Client: The target is a bacterial type II toxin-antitoxin system toxin of the RelE/ParE family: MERFDAVNKSVIFHKRAAEVIRAFSKAVRTDIGELLFDLQRGESIGMPAAGPMPTIAAGAYELRVKDADGIYRVFYYLKSAEGILVFHAFVKKT

The starting antibody Fv, numbered sequentially along each chain, is: VH: QVQLQQPGTELVNPGASLKMSCKTSGYFFELSSLHWVKQTPGQGLEWIGAIEPFPGETSYSQKFKGKATLTTDTSSSTAYMQLSSLTSEDSAVYYCARDKHETLYYWGQGTSVTVSS VL: QIVLTQSPSSLAVSVGEKVTLSCKSSQSLLNSKDKRNYLAWYQQKSGRSPKLLLHWASTRASGVPDRFTGSGSGTDFTLTISSVKAEDLAVYYCQQSFSEPLTFGGGTKLEIK

Here is the predicted structure of the unmutated complex.
Amino acid sequence: MERFDAVNKSVIFHKRAAEVIRAFSKAVRTDIGELLFDLQRGESIGMPAAGPMPTIAAGAYELRVKDADGIYRVFYYLKSAEGILVFHAFVKKT
Amino acid sequence: QVQLQQPGTELVNPGASLKMSCKTSGYFFELSSLHWVKQTPGQGLEWIGAIEPFPGETSYSQKFKGKATLTTDTSSSTAYMQLSSLTSEDSAVYYCARDKHETLYYWGQGTSVTVSS
Amino acid sequence: QIVLTQSPSSLAVSVGEKVTLSCKSSQSLLNSKDKRNYLAWYQQKSGRSPKLLLHWASTRASGVPDRFTGSGSGTDFTLTISSVKAEDLAVYYCQQSFSEPLTFGGGTKLEIK
Repeated sequence: MERFDAVNKSVIFHKRAAEVIRAFSKAVRTDIGELLFDLQRGESIGMPAAGPMPTIAAGAYELRVKDADGIYRVFYYLKSAEGILVFHAFVKKT
Repeated sequence: QVQLQQPGTELVNPGASLKMSCKTSGYFFELSSLHWVKQTPGQGLEWIGAIEPFPGETSYSQKFKGKATLTTDTSSSTAYMQLSSLTSEDSAVYYCARDKHETLYYWGQGTSVTVSS
Repeated sequence: QIVLTQSPSSLAVSVGEKVTLSCKSSQSLLNSKDKRNYLAWYQQKSGRSPKLLLHWASTRASGVPDRFTGSGSGTDFTLTISSVKAEDLAVYYCQQSFSEPLTFGGGTKLEIK
């Protein structure tokens, strides 16, 4: 990819999702940031770290990050006109 | 490629304040902590503090409370450290470093600060 | 706060020799929740910033050669360079991130004969 056509999508957080993500640990937020940066550059993220989630919403996708407490799930729309919209997040404790 | 760009040299007068920058690229700035470290020949490497741009939280080593103030500008992916009431003891190299795996994984090249007598 | 004591303070070795550097912590760095030791090793060449070699005591950072290995747990940690090269001339620091404030060891200066 040439620098003329570098694709860096914006990431937009829905207020509720932002509040949930702010409460995650630094390590979890860093890992989420790594995946979001990959999405901003137009990279595909494969399972288990990412995948479609039509049961949550049509056109929705999920990122997954794991730590000792559980699996952190972050939900987004990839193809918004304004960029990547992160609209939901939670942790599933294990 | 993760990059942290710092100005190379700062000359300042005693008693002044200095605000130095750490301009970042190659990672999602808002969701990673950024640390500041002081290095002198006599005291080696000393952790100053850290800032989490999202949610904006800071932490400081007790030694540097009141001396250092950490801020960020998320629109430019830039972190700042302000040092107040400078003395010759503040002459040092100051690094910014990005946290990854609970470690200072990526480092800037450092700002050499000289407080003139 | 956690004190890290490095030994030796300096040493000189020939190219090809094995080097073992020690870092001892005043408190355990083993996190019981994730079973990781929160100790890192850095290499700093003259005039340069520190470069991460190892994190979690034994995990090599990206691009770090295999001759650098880390071992130990709890309070006693070792950095081993299996076959020293001329470019390994540097000061080596250990650092803990188990608790704030983050602290560094005093460093070990490695010289090449």

Consultant: Every structure and outcome here comes from computational prediction, not from measurement.

Client: In the first trial, does heavy-chain Thr103→Ala reduce the binder's affinity for the target?

Consultant: No, it raises the predicted affinity. Neither side chain makes steady contact with the target from this CDR-H3 position, so the contacts don't explain the gain. Ala103 joins the baseline, the best design so far.

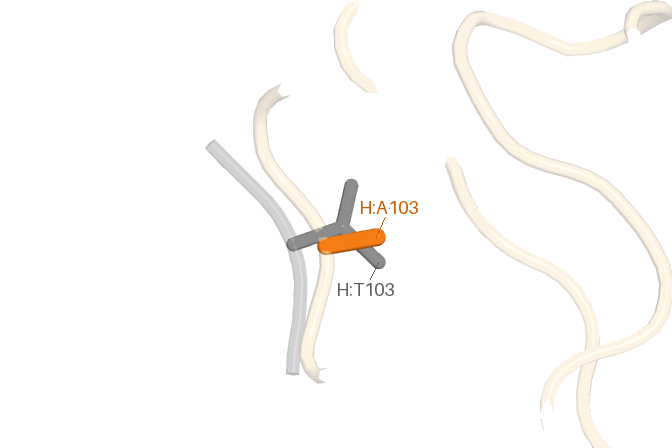
Heavy-chain Thr103→Ala, old side chain gray and new orange; target residues, blue in these close-ups, are too distant to be drawn. Here and below, any dashes link polar atoms that lie close in one sampled model; a bond that most other predictions lack is treated as absent in the text.

Client: If heavy-chain Gly26→Arg were made, would you call the result a stronger or weaker binder?

Consultant: Much weaker, by prediction. Gly26 in CDR-H1 only grazes the target's Phe37, yet with arginine no reliable binding pose emerges. The loop may need glycine's small size or backbone freedom. The baseline stands.

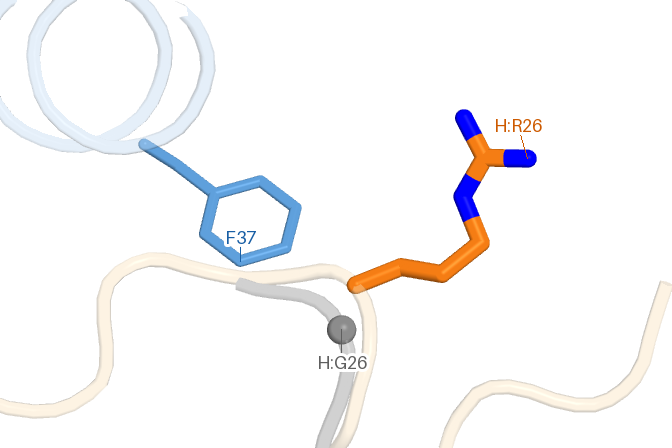
Heavy-chain Gly26→Arg beside the target's Phe37.

Client: Judge the heavy-chain Tyr27→Val variant: does binding drop?

Consultant: Yes, predicted binding drops sharply, and the pose becomes uncertain. Tyr27 has only a glancing contact with the target's Phe37, so its ring may matter more for supporting CDR-H1 than for gripping the target. Tyrosine stays.

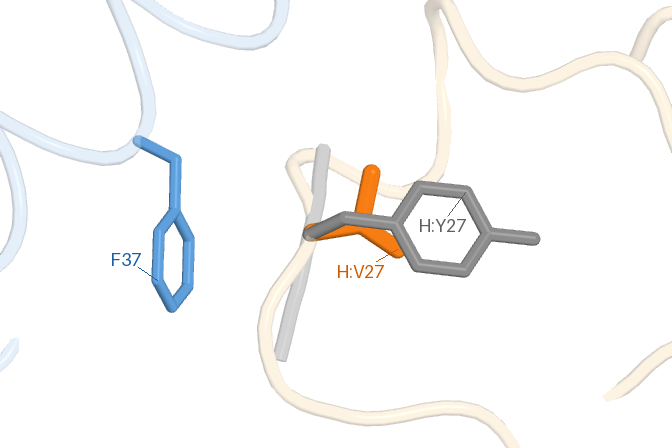
Heavy-chain Tyr27→Val near the target's Phe37.

Client: Do heavy-chain Phe28→Leu and Ser33→Pro together weaken or strengthen the grip?

Consultant: They weaken the modelled grip. Phe28 in CDR-H1 spans the target's strand residues Val11 and Phe13 and helical Gly33, Leu36 and Gln40; leucine reaches only Gly33 and Leu36.

Heavy-chain Ser33 brushes the target's Lys26 and Thr30, while proline rests against Lys26. Heavy-chain Phe54 and Pro55 also gain packing with the target's Ile21 and Arg29, respectively. Losing the broad aromatic surface plausibly outweighs those gains, though the edits aren't separated. Neither is kept.

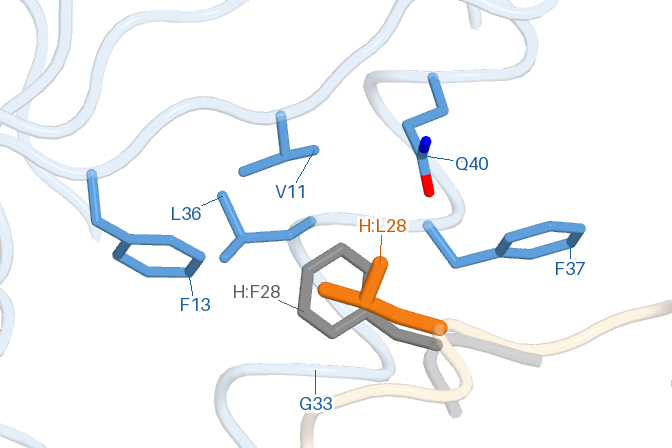
Heavy-chain Phe28→Leu with the target's Val11, Phe13, Gly33, Leu36, Phe37 and Gln40.

Client: If the baseline acquires heavy-chain Asp99→Asn, which direction would binding move?

Consultant: Steeply downward, the prediction says. Asp99 in CDR-H3 forms a salt bridge with the target's Lys26. Asparagine has a similar shape but no charge, and the variant finds no convincing pose, which suggests the charge matters. Aspartate stays.

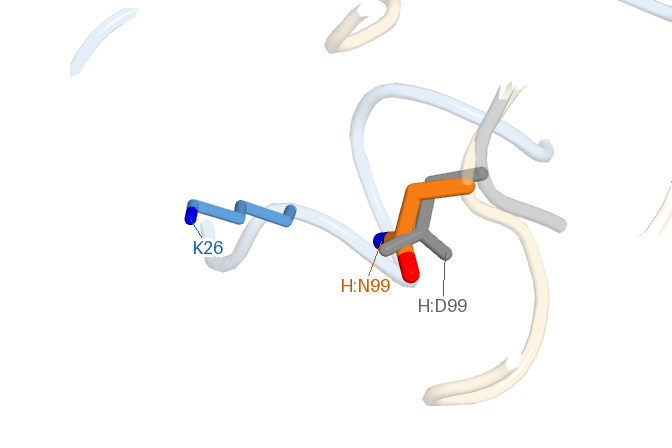
Heavy-chain Asp99→Asn with the target's Lys26.

Client: Does heavy-chain Asp99→Gln reduce affinity?

Consultant: Yes, it greatly reduces predicted affinity, again without a dependable pose. Glutamine reaches farther but is also neutral, so it cannot replace the salt bridge to the target's Lys26. The baseline is unchanged.

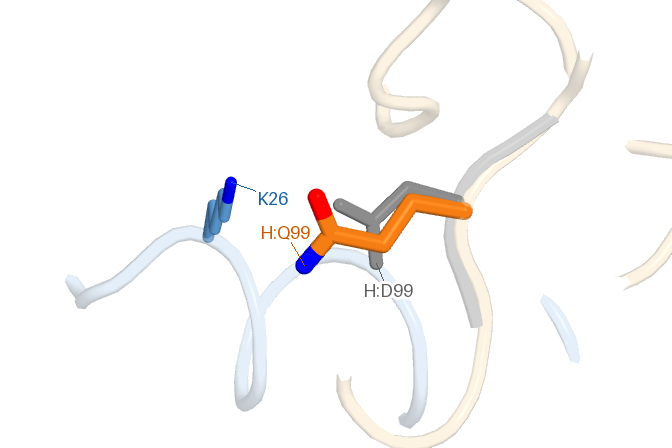
Heavy-chain Asp99→Gln, overlaid on the baseline's pose, with the target's Lys26.

Client: With heavy-chain Tyr27→Ala and Leu31→Ala, is the binder stronger or weaker?

Consultant: Far weaker in the prediction, with no settled pose. Leu31 in CDR-H1 lies against the target's helix at Arg29, Ile32 and Gly33, and makes a backbone-to-backbone hydrogen bond with its Thr30. Alanine offers much less nonpolar surface, but the tyrosine ring beside the target's Phe37 disappears too, so either edit could be responsible. Both are dropped.

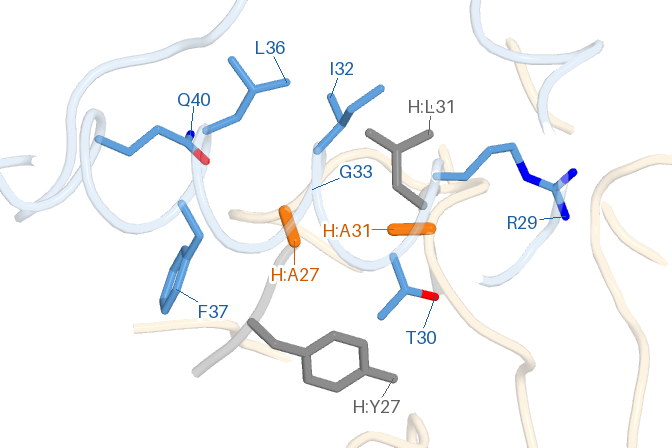
Heavy-chain Tyr27→Ala and Leu31→Ala with target residues including Arg29, Thr30, Ile32, Gly33 and Phe37.

Client: Judge heavy-chain Arg98→Pro: does binding drop?

Consultant: Yes, computed binding falls a long way, and the binder can't be placed with confidence. Arg98, at the base of CDR-H3, forms a salt bridge with the target's Glu34. Proline removes the charge and constrains the backbone, and either could hurt. Arginine remains.

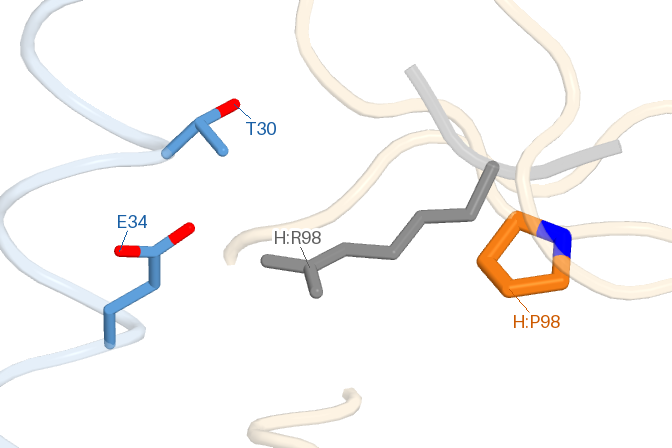
Heavy-chain Arg98→Pro with the target's Thr30 and Glu34.

Client: Would heavy-chain Phe28→Trp with light-chain Asp34→Ile weaken or strengthen the grip?

Consultant: The pair is predicted to weaken it severely, leaving no reliable pose. Tryptophan may be too bulky where phenylalanine fits between the target's strand and helix. Light-chain Asp34 in CDR-L1 only skims the target's loop at Ala68, but its replacement could also contribute. Neither edit carries forward.

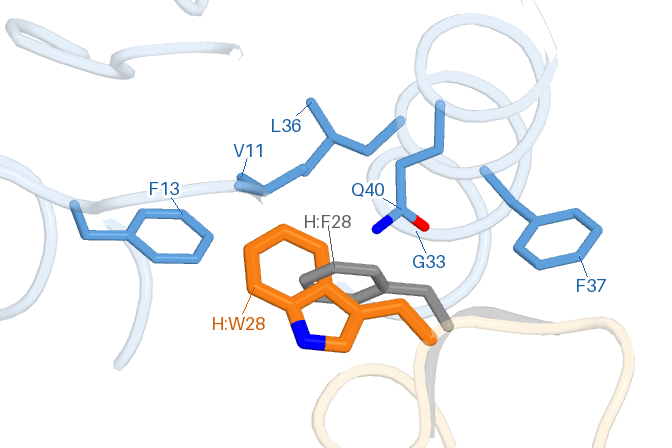
Heavy-chain Phe28→Trp, overlaid on the baseline's pose, with the target's Val11, Phe13, Gly33, Leu36, Phe37 and Gln40.

Client: Suppose the baseline acquires heavy-chain Gly26→Met. Which way does binding move?

Consultant: Far downward, by prediction, and the pose is uncertain. Methionine could in principle pack against the target's Phe37, but it fares as poorly as arginine. That points to the loss of glycine rather than to charge, and glycine stays.

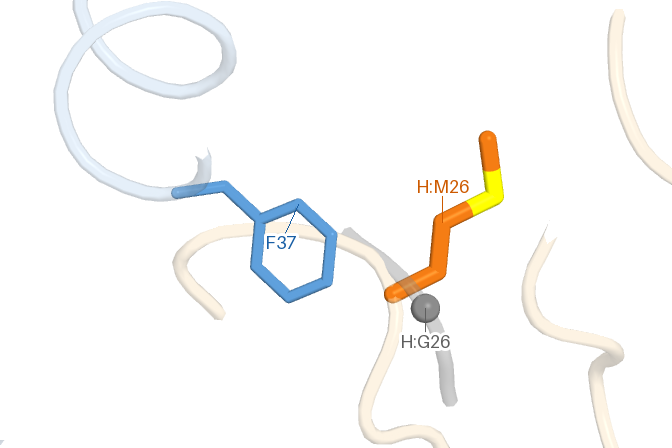
Heavy-chain Gly26→Met beside the target's Phe37.

Client: Do heavy-chain Glu57→Lys and Asp99→Glu reduce affinity?

Consultant: No, they raise the predicted affinity. Glu99 keeps the salt bridge with the target's Lys26 and also packs against that residue. Heavy-chain Phe54 gains contact with the target's Ile21, and heavy-chain Pro55 with its Arg29.

Set beside the neutral amides, this suggests position 99 needs an acid. Position 57 in CDR-H2 has no steady target contact before or after, but neither edit can take sole credit. Both enter the baseline.

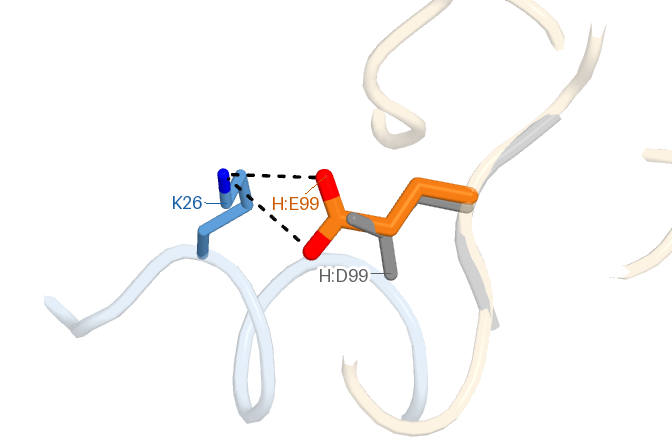
Heavy-chain Asp99→Glu with the target's Lys26.

Client: Would heavy-chain Glu52→Gln and Phe54→Tyr make a stronger or weaker binder?

Consultant: A much weaker one, as modelled. In CDR-H2, Glu52 packs against the target's Lys26 and forms a salt bridge with its Arg29; glutamine retains only a hydrogen bond to Arg29.

Tyr54 still touches the target's Ala18 and Arg22 and adds a hydrogen bond to Arg22, but loses the Ile21 packing and a backbone hydrogen bond to Arg29. Heavy-chain Pro55 also loses Arg29. Weaker charge pairing and poorer nonpolar fit could both contribute, and neither edit is kept.

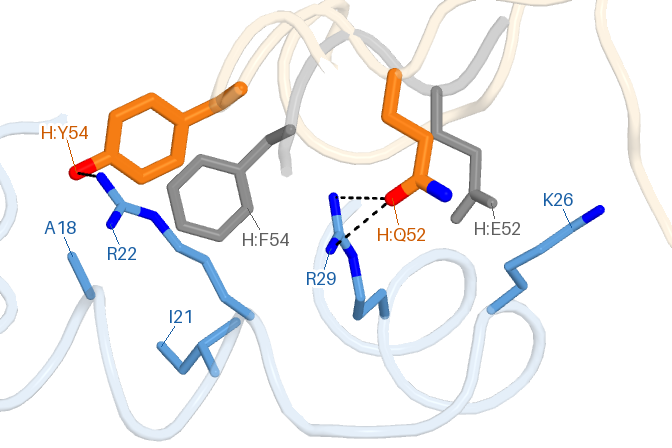
Heavy-chain Glu52→Gln and Phe54→Tyr with the target's Ala18, Ile21, Arg22, Lys26 and Arg29.

Client: Judge heavy-chain Tyr27→Arg: does binding drop?

Consultant: Yes, predicted binding drops heavily, with no trustworthy pose. The light touch on the target's Phe37 hardly explains that. Since a long, charged side chain serves no better than valine, the loop probably depends on the aromatic ring. Tyrosine stays.

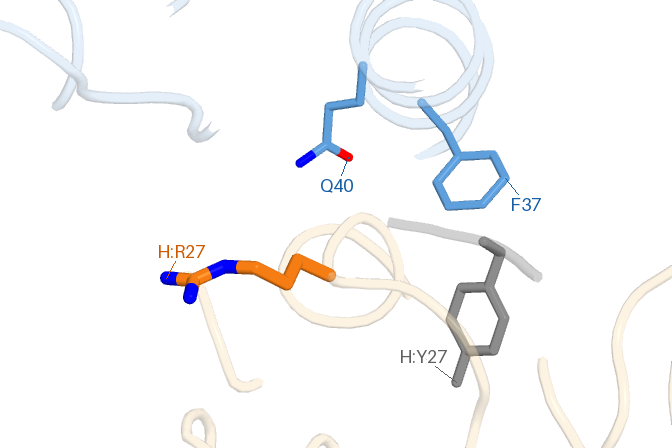
Heavy-chain Tyr27→Arg, overlaid on the baseline's pose, with the target's Phe37 and Gln40.

Client: Does heavy-chain Pro55→Thr weaken or strengthen the grip?

Consultant: It strengthens the predicted grip. Proline in CDR-H2 touches the target's Arg22 and Arg29, while threonine touches only Arg22. Neighboring heavy-chain Phe54 now reaches the target's Phe13, and its backbone hydrogen bond moves from Arg29 to Arg22. Heavy-chain Glu99 loses its packing against the target's Lys26 but keeps the salt bridge.

Releasing proline's constraint may let the phenylalanine seat better. Thr55 joins the baseline.

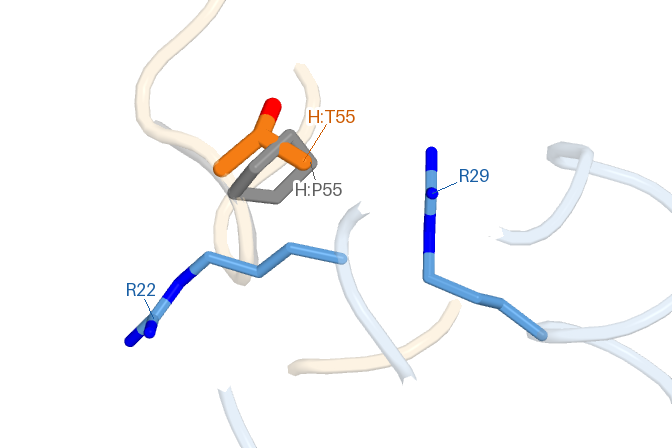
Heavy-chain Pro55→Thr with the target's Arg22 and Arg29.

Client: If the baseline acquires heavy-chain Leu31→Ile, where does binding go?

Consultant: Sharply downward in the prediction, and no clear pose remains. Isoleucine is similarly nonpolar but branches nearer the backbone. That may spoil leucine's fit against the target's Arg29, Ile32 and Gly33, or the backbone hydrogen bond to its Thr30. Leucine stays.

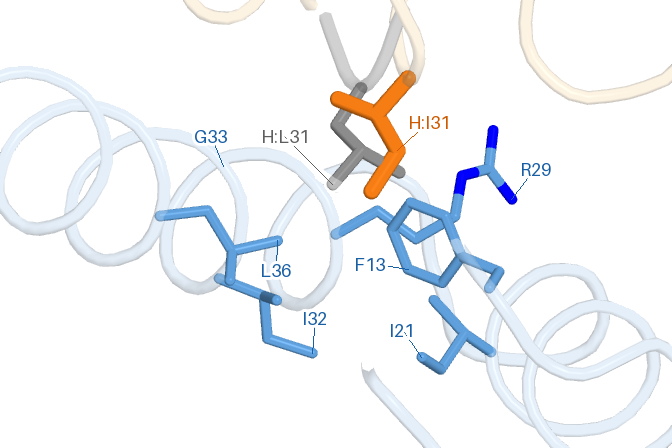
Heavy-chain Leu31→Ile with the target's Phe13, Ile21, Arg29, Ile32, Gly33 and Leu36.

Client: Which design is best overall?

Consultant: The one with heavy-chain Pro55→Thr, Glu57→Lys, Asp99→Glu and Thr103→Ala. It is predicted to bind far better than the start, with a confidently modelled interface.

Its sequence is: VH: QVQLQQPGTELVNPGASLKMSCKTSGYFFELSSLHWVKQTPGQGLEWIGAIEPFTGKTSYSQKFKGKATLTTDTSSSTAYMQLSSLTSEDSAVYYCAREKHEALYYWGQGTSVTVSS VL: QIVLTQSPSSLAVSVGEKVTLSCKSSQSLLNSKDKRNYLAWYQQKSGRSPKLLLHWASTRASGVPDRFTGSGSGTDFTLTISSVKAEDLAVYYCQQSFSEPLTFGGGTKLEIK

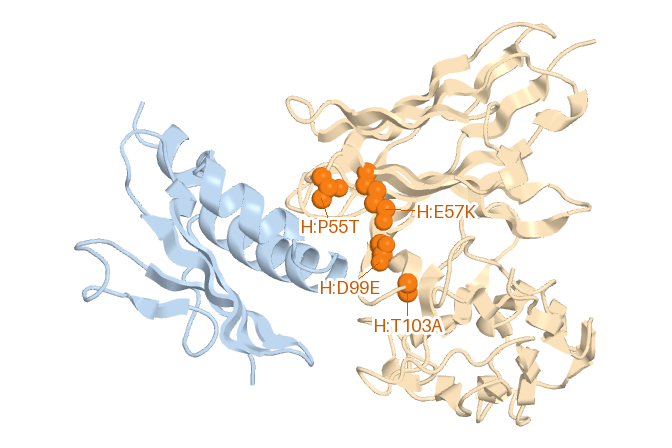
The final complex, target pale blue and binder pale orange, with side chains that differ from the start as orange spheres.

Client: What does this target want from a binder?

Consultant: The predictions favor closely fitted nonpolar side chains alongside complementary charges. Heavy-chain Phe28 covers the target's Val11, Phe13, Gly33 and Gln40. Heavy-chain Leu31 fits against its Arg29, Ile32 and Gly33, and heavy-chain Phe54 against its Phe13, Ala18, Ile21 and Arg22, with threonine preferred to proline next door.

Acids at heavy-chain 52 and 99 meet the target's Arg29 and Lys26. Heavy-chain Arg98 and Lys100 pair with its Glu34, and light-chain Lys33 with its Asp69, though neither lysine is tested by an edit.

The predictions argue against neutralizing heavy-chain position 99, putting proline at 98, swapping Leu31 for isoleucine, or replacing Gly26 or Tyr27, however little those two touch the target. Changes at heavy-chain Phe28, Glu52 and Phe54 also look unfavorable, though that evidence comes only from paired edits.